# A nanobody against a YlxR domain protein

The target is a YlxR domain-containing protein from Desulfacinum, and the starting design is a 126-residue nanobody. All structures and binding changes here come from a prediction model, and none is measured.

Target: MGRTHHIPHRTCLVCRSRQPKATLLRLALDERGRVVPDPRQVHPGRGAYVCRDCLGGLAFDRRIQRAFRGRATSLSPLLQRWIGDRDETPPDGGFQEDTQP

Starting design: EVQLVESGGGLVQPGGSLRLSCAASGRTRDVFIMAWFRQAPGQEREFVAGIERIDGSTLYADSVRGRFTNSRDNSKNTLYLQMNSLRAEDTAVYYCAASSLFQVEAILSESGVDYWGQGTLVTVSS

Numbering runs sequentially along each chain, without an antibody scheme. The nanobody meets the target with all three binding loops. In CDR1, Phe32 rests against target Arg52, Leu55 and Trp82, while Asp30 touches that arginine. In CDR2, Ile54 lies against target Leu25, Pro37, Pro39 and Trp82, and Arg53 also leans on the tryptophan. In CDR3, Phe102 sits among target Thr23, Leu24, Leu25, Arg52 and Leu55, Ser100 hydrogen-bonds to target Arg52, and Glu105 forms a salt bridge with target Arg40.

This design is the first running best. Each mutant is made from the running best and compared with it.

## F32L, E52P, E105L

What do leucines in CDR1 and CDR3 and a proline in CDR2 do together?

Result: Predicted affinity falls sharply, and the mutant cannot be placed reliably. Binder Phe32 loses the ring that meets target Leu55 and Trp82, and Leu105 cannot pair with target Arg40. Proline also restricts the backbone beside target Pro39. Any of these could be responsible.

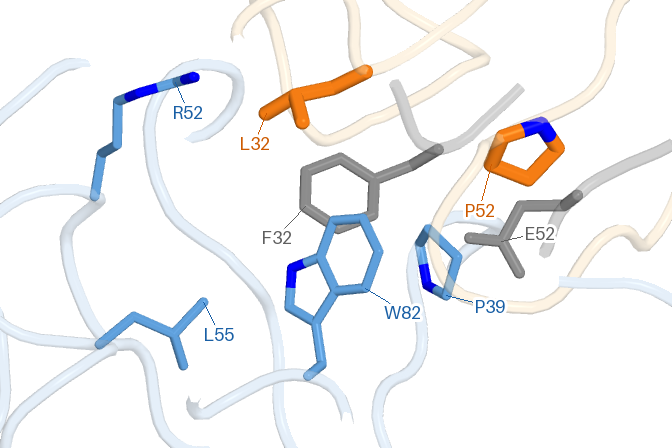
F32L and E52P near target Pro39, Arg52, Leu55 and Trp82, with old side chains gray, new ones orange and target residues blue. The close-ups each come from a single predicted structure, whose polar contacts are dashed; a bond that most other predictions lack is treated as absent in the text.

## I54V, D55E, T58F

How does CDR2 take two conservative substitutions and a new aromatic ring?

Result: The mutant badly underperforms in silico, with no dependable binding mode. Valine is a carbon short of binder Ile54 and may fill the hydrophobic patch around target Leu25 and Pro37 less well. Glutamate lengthens binder residue 55 beside target Pro39, while Thr58 has no stable contact to lose.

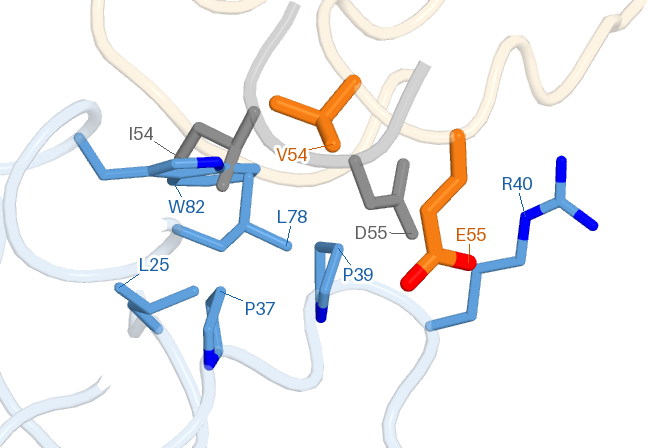
I54V and D55E beside target Leu25, Pro37, Pro39 and Trp82.

## D30S, R53W, S100R

What follows from one substitution in each loop?

Result: Predicted binding is far weaker, and the placement is uncertain. Binder Arg100 would bring positive charge toward target Arg52, where serine makes a hydrogen bond, just as D30S removes a nearby negative charge. Repulsion is plausible, though R53W also alters the contact with target Trp82.

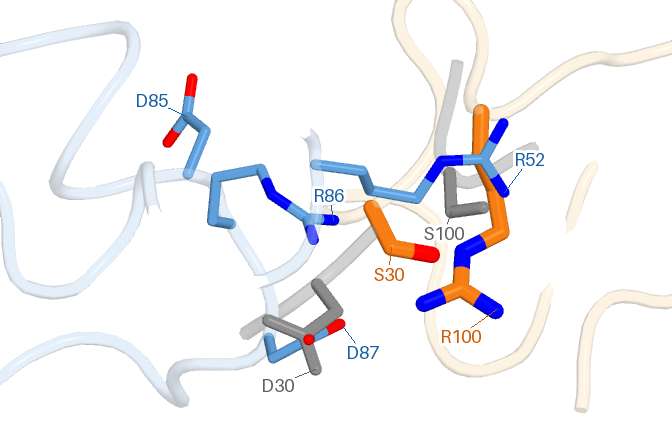
S100R and D30S with target Arg52, Asp85, Arg86 and Asp87.

## T28Q, R29K, S100I

Suppose CDR1 takes glutamine and lysine, and CDR3 an isoleucine?

Result: Predicted affinity drops steeply, leaving no trustworthy complex. Lysine keeps the positive charge that binder Arg29 holds close to target Arg86, and Thr28 has no regular partner. The clearest chemical loss is the hydroxyl of binder Ser100, which bonds to target Arg52.

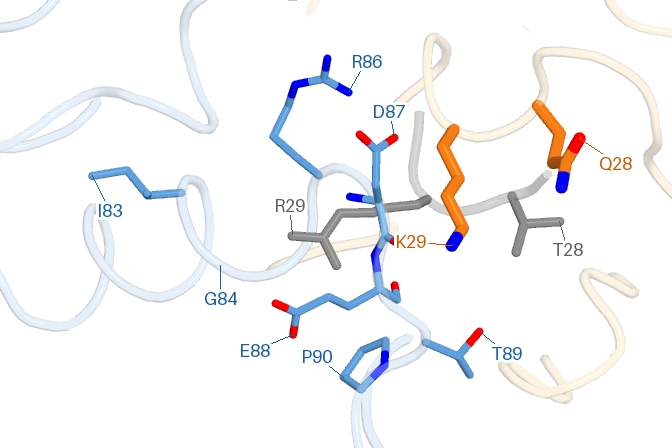
R29K and T28Q near target Gly84, Arg86, Asp87 and Thr89.

## E52Q, D55L, E105P

What happens when three acidic side chains become neutral?

Result: The mutant underperforms by a wide margin in silico and finds no convincing position. Binder Glu52 and Asp55 both border target Pro39. Proline at binder position 105 rules out the salt bridge to target Arg40 and may distort CDR3. These effects cannot be separated.

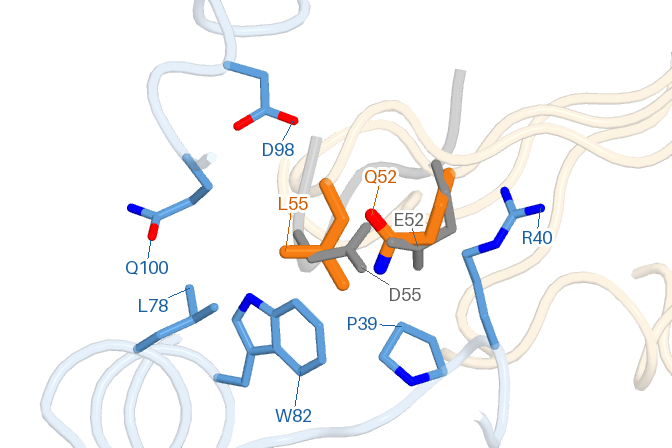
D55L and E52Q beside target Pro39, Arg40 and Trp82.

## R53Y, F102M, Q103I

How does the design respond to gaining a ring in CDR2 and losing one in CDR3, with an isoleucine added next door?

Result: Expected affinity falls a long way, and the binding mode is unresolved. Flexible methionine may poorly replace binder Phe102 against target Leu24, Leu25 and Leu55. The binder also gives up Arg53 on target Trp82, and Gln103, which only grazes the target.

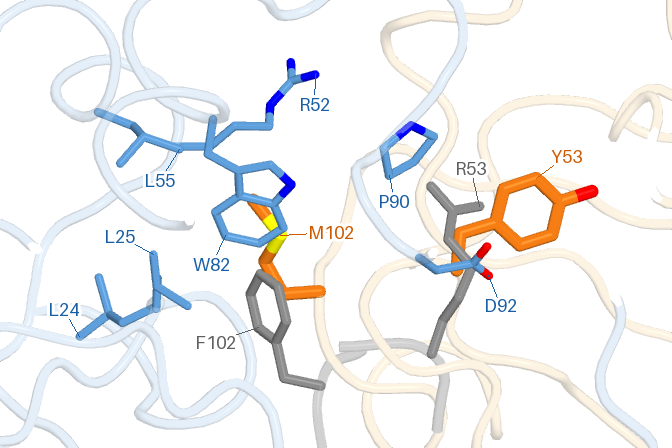
F102M and R53Y with target Leu24, Leu25, Leu55 and Trp82.

## E52Q, L101M, E110L

What if two glutamates become neutral and a CDR3 leucine becomes methionine?

Result: Predicted affinity rises, and this mutant becomes the running best. Binder Gln52 keeps the contact with target Pro39, Met101 touches target Thr23 more lightly than leucine does, and Leu110 stays clear. Binder Arg29 now rests against target Arg86. These contacts do not explain the gain well, but E52Q, also part of a weaker mutant, is evidently tolerated here.

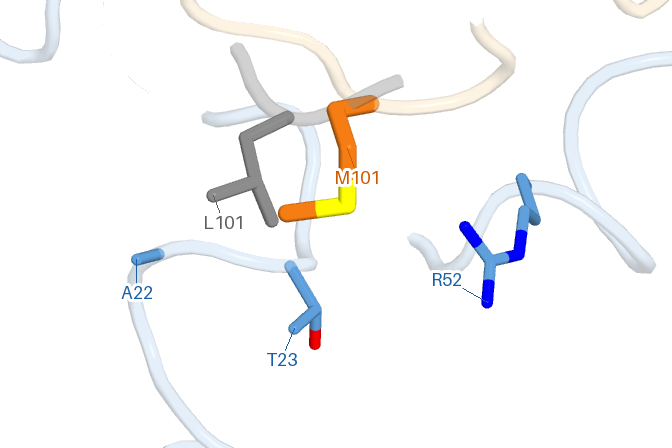
L101M beside target Ala22, Thr23 and Arg52.

## V31Y, R53N, I54K

What comes of a tyrosine in CDR1 with asparagine and lysine in CDR2?

Result: In silico, the mutant underperforms heavily. Binder Lys54 keeps target Trp82 but loses Leu25, Pro37 and Pro39, and neither Asn53 nor Tyr31 finds a lasting partner. The nanobody moves, and its Gln52 and Asp55 leave target Pro39. A charged side chain probably suits this hydrophobic patch poorly.

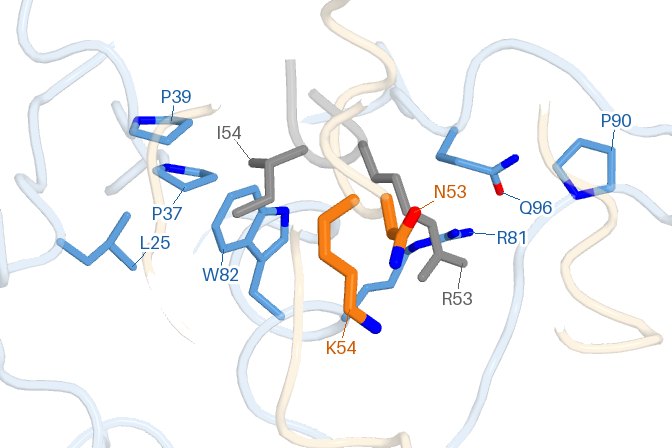
I54K and R53N with target Leu25, Pro37, Pro39 and Trp82.

## G26F, R29K, I54T

How do phenylalanine and lysine in CDR1 combine with threonine in CDR2?

Result: Predicted affinity falls far, with no reliable placement. Threonine is smaller and more polar than binder Ile54, a likely handicap against target Leu25 and Pro37. Binder Arg29, which touches target Arg86, changes too, and replacing the non-contacting Gly26 could limit the loop's flexibility.

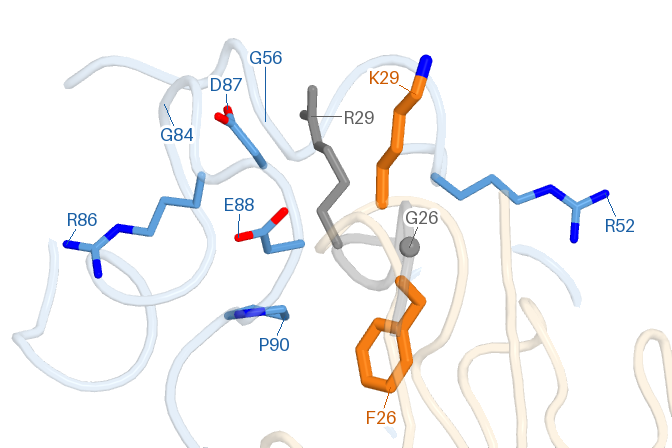
R29K and G26F near target Gly84, Arg86 and Asp87, with the mutant laid onto the earlier design's pose.

## V31I, R53G, S100G

What if two side chains are removed and a valine grows to isoleucine?

Result: Computed binding weakens greatly. Binder Gly53 only skims target Trp82, and Ile31 adds little there. Gly100 bonds to target Arg52 through its backbone but has no hydroxyl to offer. The nanobody settles differently, and its Arg29 leaves target Arg86. Lost side-chain contact and looser loops may both contribute.

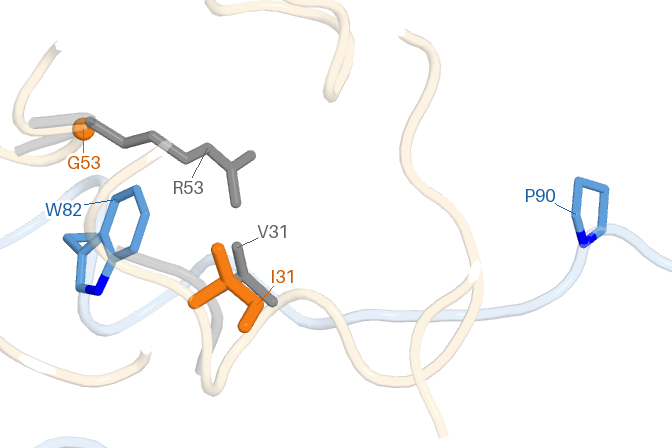
R53G and V31I near target Trp82 and Pro90.

## T28Q, I54F, G56S

What do three larger side chains in CDR1 and CDR2 bring?

Result: The mutant strongly underperforms the running best in silico. Binder Phe54 meets target Trp82 and Arg86, abandoning Leu25, Pro37 and Pro39, while Gln28 and Ser56 offer little. In the altered orientation, binder Arg29 and Asp30 bond to target Arg86, without compensating. Position 54 seems to need the right shape as well as hydrophobicity.

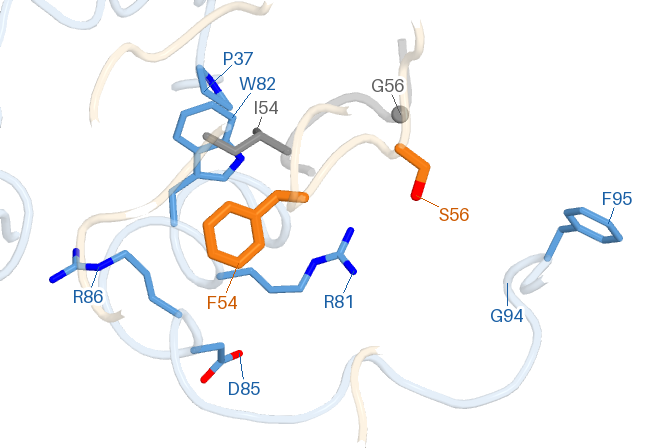
I54F and G56S with target Pro37, Trp82 and Arg86.

## D30S, I33V, S109D

What happens when CDR1 loses an aspartate and trims an isoleucine, while CDR3 gains an aspartate?

Result: This mutant outperforms the running best in silico and takes its place. None of the three positions holds a steady contact before or after. However, binder Gln103 gains a hydrogen bond to the backbone of target Pro39. The benefit may be indirect, through loop shape, and no single substitution can claim it.

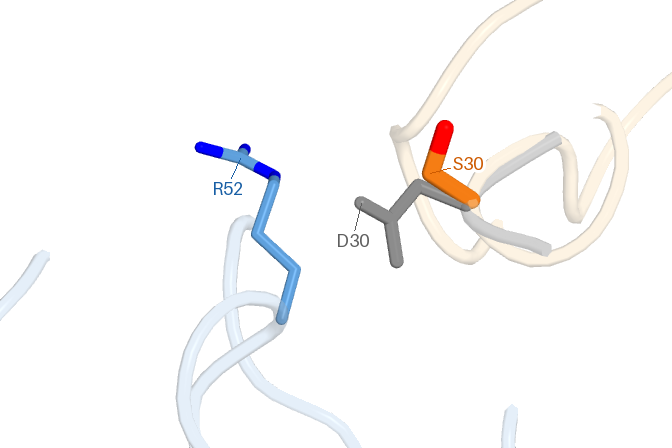
D30S near target Arg52.

## R29S, R53W, S100P

How does the binder fare with two arginines replaced and a proline in CDR3?

Result: Predicted affinity plunges, and no clear binding mode remains. In the running best, binder Arg29 hydrogen-bonds to the backbone of target Arg81, Trp82 and Gly84, a reach serine lacks. Binder Arg53 bonds to target Thr89, and Ser100 to target Arg52. All these polar links are put at risk together.

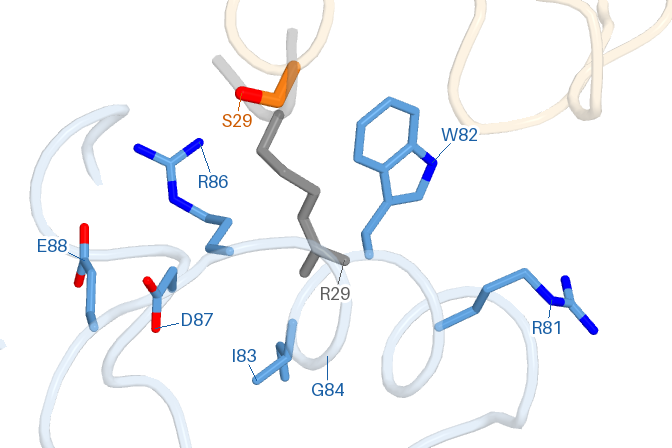
R29S with target Arg81, Trp82, Gly84 and Asp87.

## R27H, R29Y, F102L

What if two CDR1 arginines become aromatic and a CDR3 phenylalanine becomes leucine?

Result: The mutant underperforms severely in silico, and its position is doubtful. Tyrosine cannot reproduce the spread of hydrogen-bond donors on binder Arg29, and leucine may underfill the site of Phe102 around target Leu25 and Leu55. Binder Arg27 merely brushes target Asp87, making it a less obvious cause.

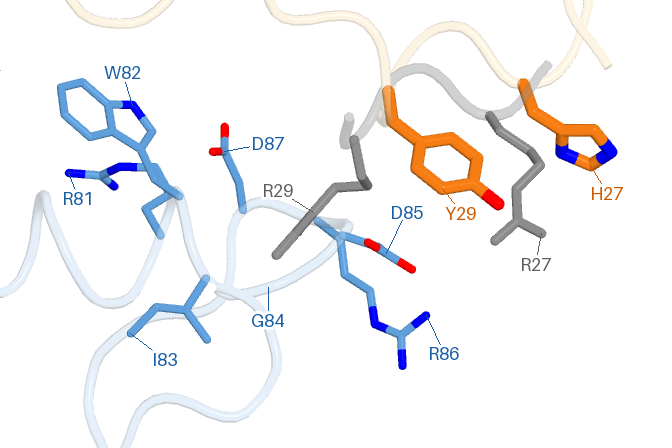
R29Y and R27H near target Arg81, Trp82, Gly84 and Asp87.

## Q52M, D55M, G56N

How does CDR2 behave with two methionines and an asparagine?

Result: Modelled affinity is much lower, with no credible placement. Binder Gln52 and Asp55 both touch target Pro39, so greasier replacements might seem suitable. They may instead crowd it, or the loop may need the flexibility of Gly56, which itself has no stable contact.

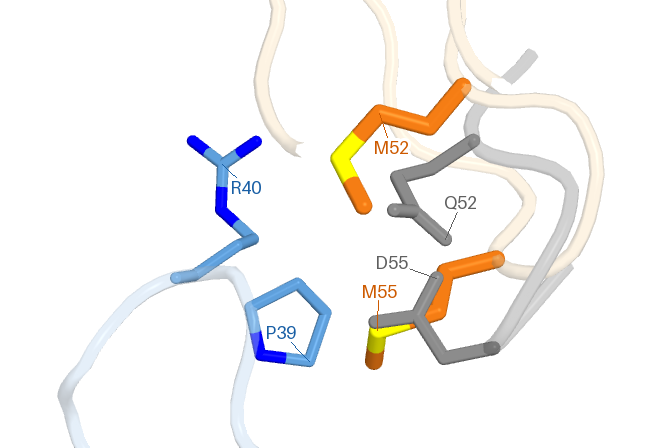
D55M and Q52M beside target Pro39 and Arg40.

## S100P, D109S, L110E

What if CDR3 takes a proline while positions 109 and 110 revert to their starting residues?

Result: Predicted affinity falls. Binder Pro100 still touches target Arg52, but both the side-chain and backbone hydrogen bonds disappear, and binder Gln103 loses its bond to target Pro39. Those losses offer a plausible explanation, although the reversions, which make no regular contact, could act indirectly.

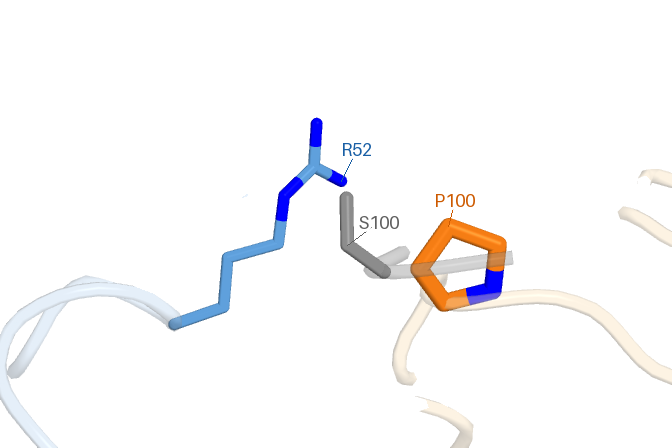
S100P next to target Arg52.

## R29S, R53W, G112N

What happens when the same two arginine substitutions come with an asparagine in CDR3?

Result: The mutant underperforms by a large margin in silico. Binder Ser29 only grazes target Arg86, and neither Trp53 nor Asn112 has a firm partner. The nanobody is displaced, pulling its Ile54 off target Leu25 and Pro37. Because Ser100 is retained this time, the arginines look important, though their shares remain unknown.

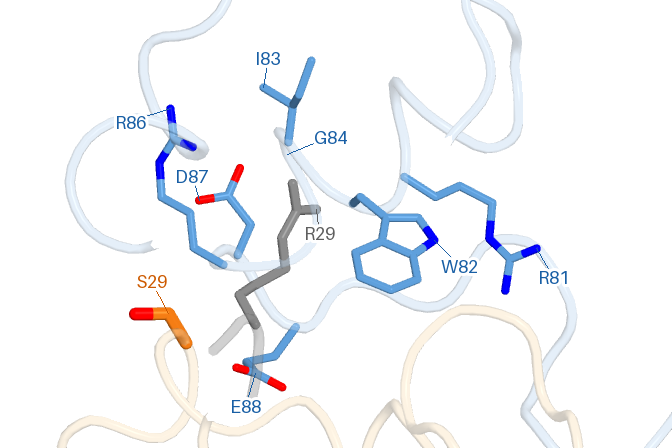
R29S near target Arg81, Trp82, Gly84 and Arg86.

## S100D, Q103P, G112N

What do aspartate, proline and asparagine do together in CDR3?

Result: Predicted affinity declines. Binder Asp100 forms a salt bridge with target Arg52 and keeps the backbone hydrogen bond. But Pro103 loses glutamine's bond to target Pro39, which binder Phe102 now touches, and Asn112 stays clear. The proline may cost more than the salt bridge gives, so aspartate's own effect is unsettled.

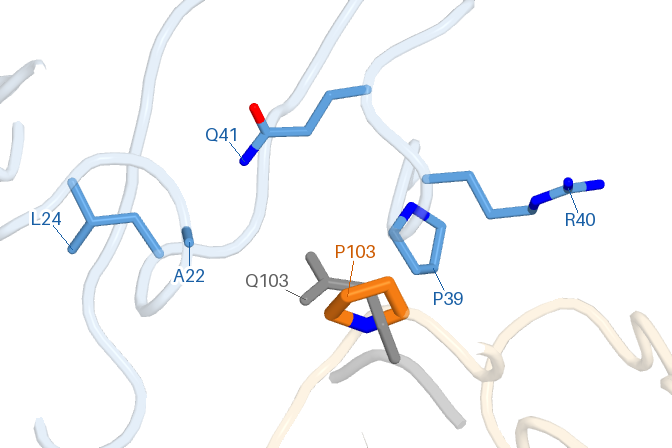
Q103P with target Ala22, Pro39, Arg40 and Gln41.

## The overall best design

The overall best carries E52Q, L101M and E110L together with D30S, I33V and S109D. It far outperforms the starting design in silico, and its interface is predicted with confidence.

Final design: EVQLVESGGGLVQPGGSLRLSCAASGRTRSVFVMAWFRQAPGQEREFVAGIQRIDGSTLYADSVRGRFTNSRDNSKNTLYLQMNSLRAEDTAVYYCAASSMFQVEAILDLSGVDYWGQGTLVTVSS

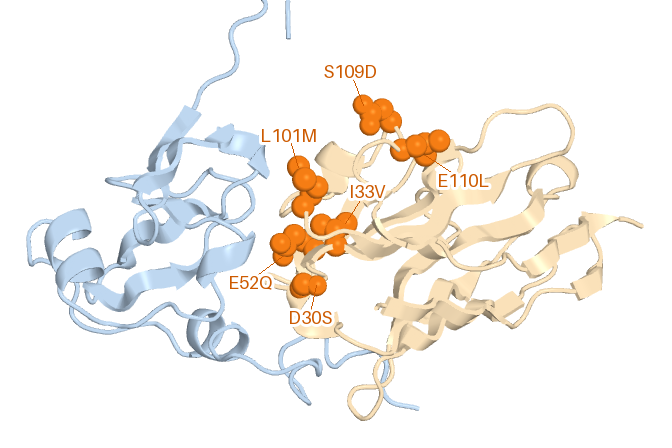
The whole final complex, with the target pale blue, the binder pale orange and side chains that differ from the start as orange spheres.

## What this target wants

Because substitutions always come in groups, preferences at single positions are inferences. The predictions favor a closely fitted hydrophobic center. On the binder, that means aromatic Phe102 against target Leu24, Leu25 and Leu55, Phe32 against target Leu55 and Trp82, and branched Ile54 against target Leu25, Pro37 and Trp82.

Around it, they favor well-placed polar side chains. Binder Arg29 reaches the backbone of target Arg81, Trp82 and Gly84. Binder Arg53 lies on target Trp82 and joins binder Thr28 and Asn77 in bonding to target Thr89. Small, polar binder Ser100 holds target Arg52, while binder Gln52, Asp55 and Gln103 surround target Pro39.

The predictions argue against resizing or charging binder position 54, removing the rings at 32 and 102, replacing the arginines at 29 and 53, or putting proline in the contacting loops. A new salt bridge does not guarantee a gain. The favored substitutions leave the hydrophobic center intact and change residues at its edge or away from the target.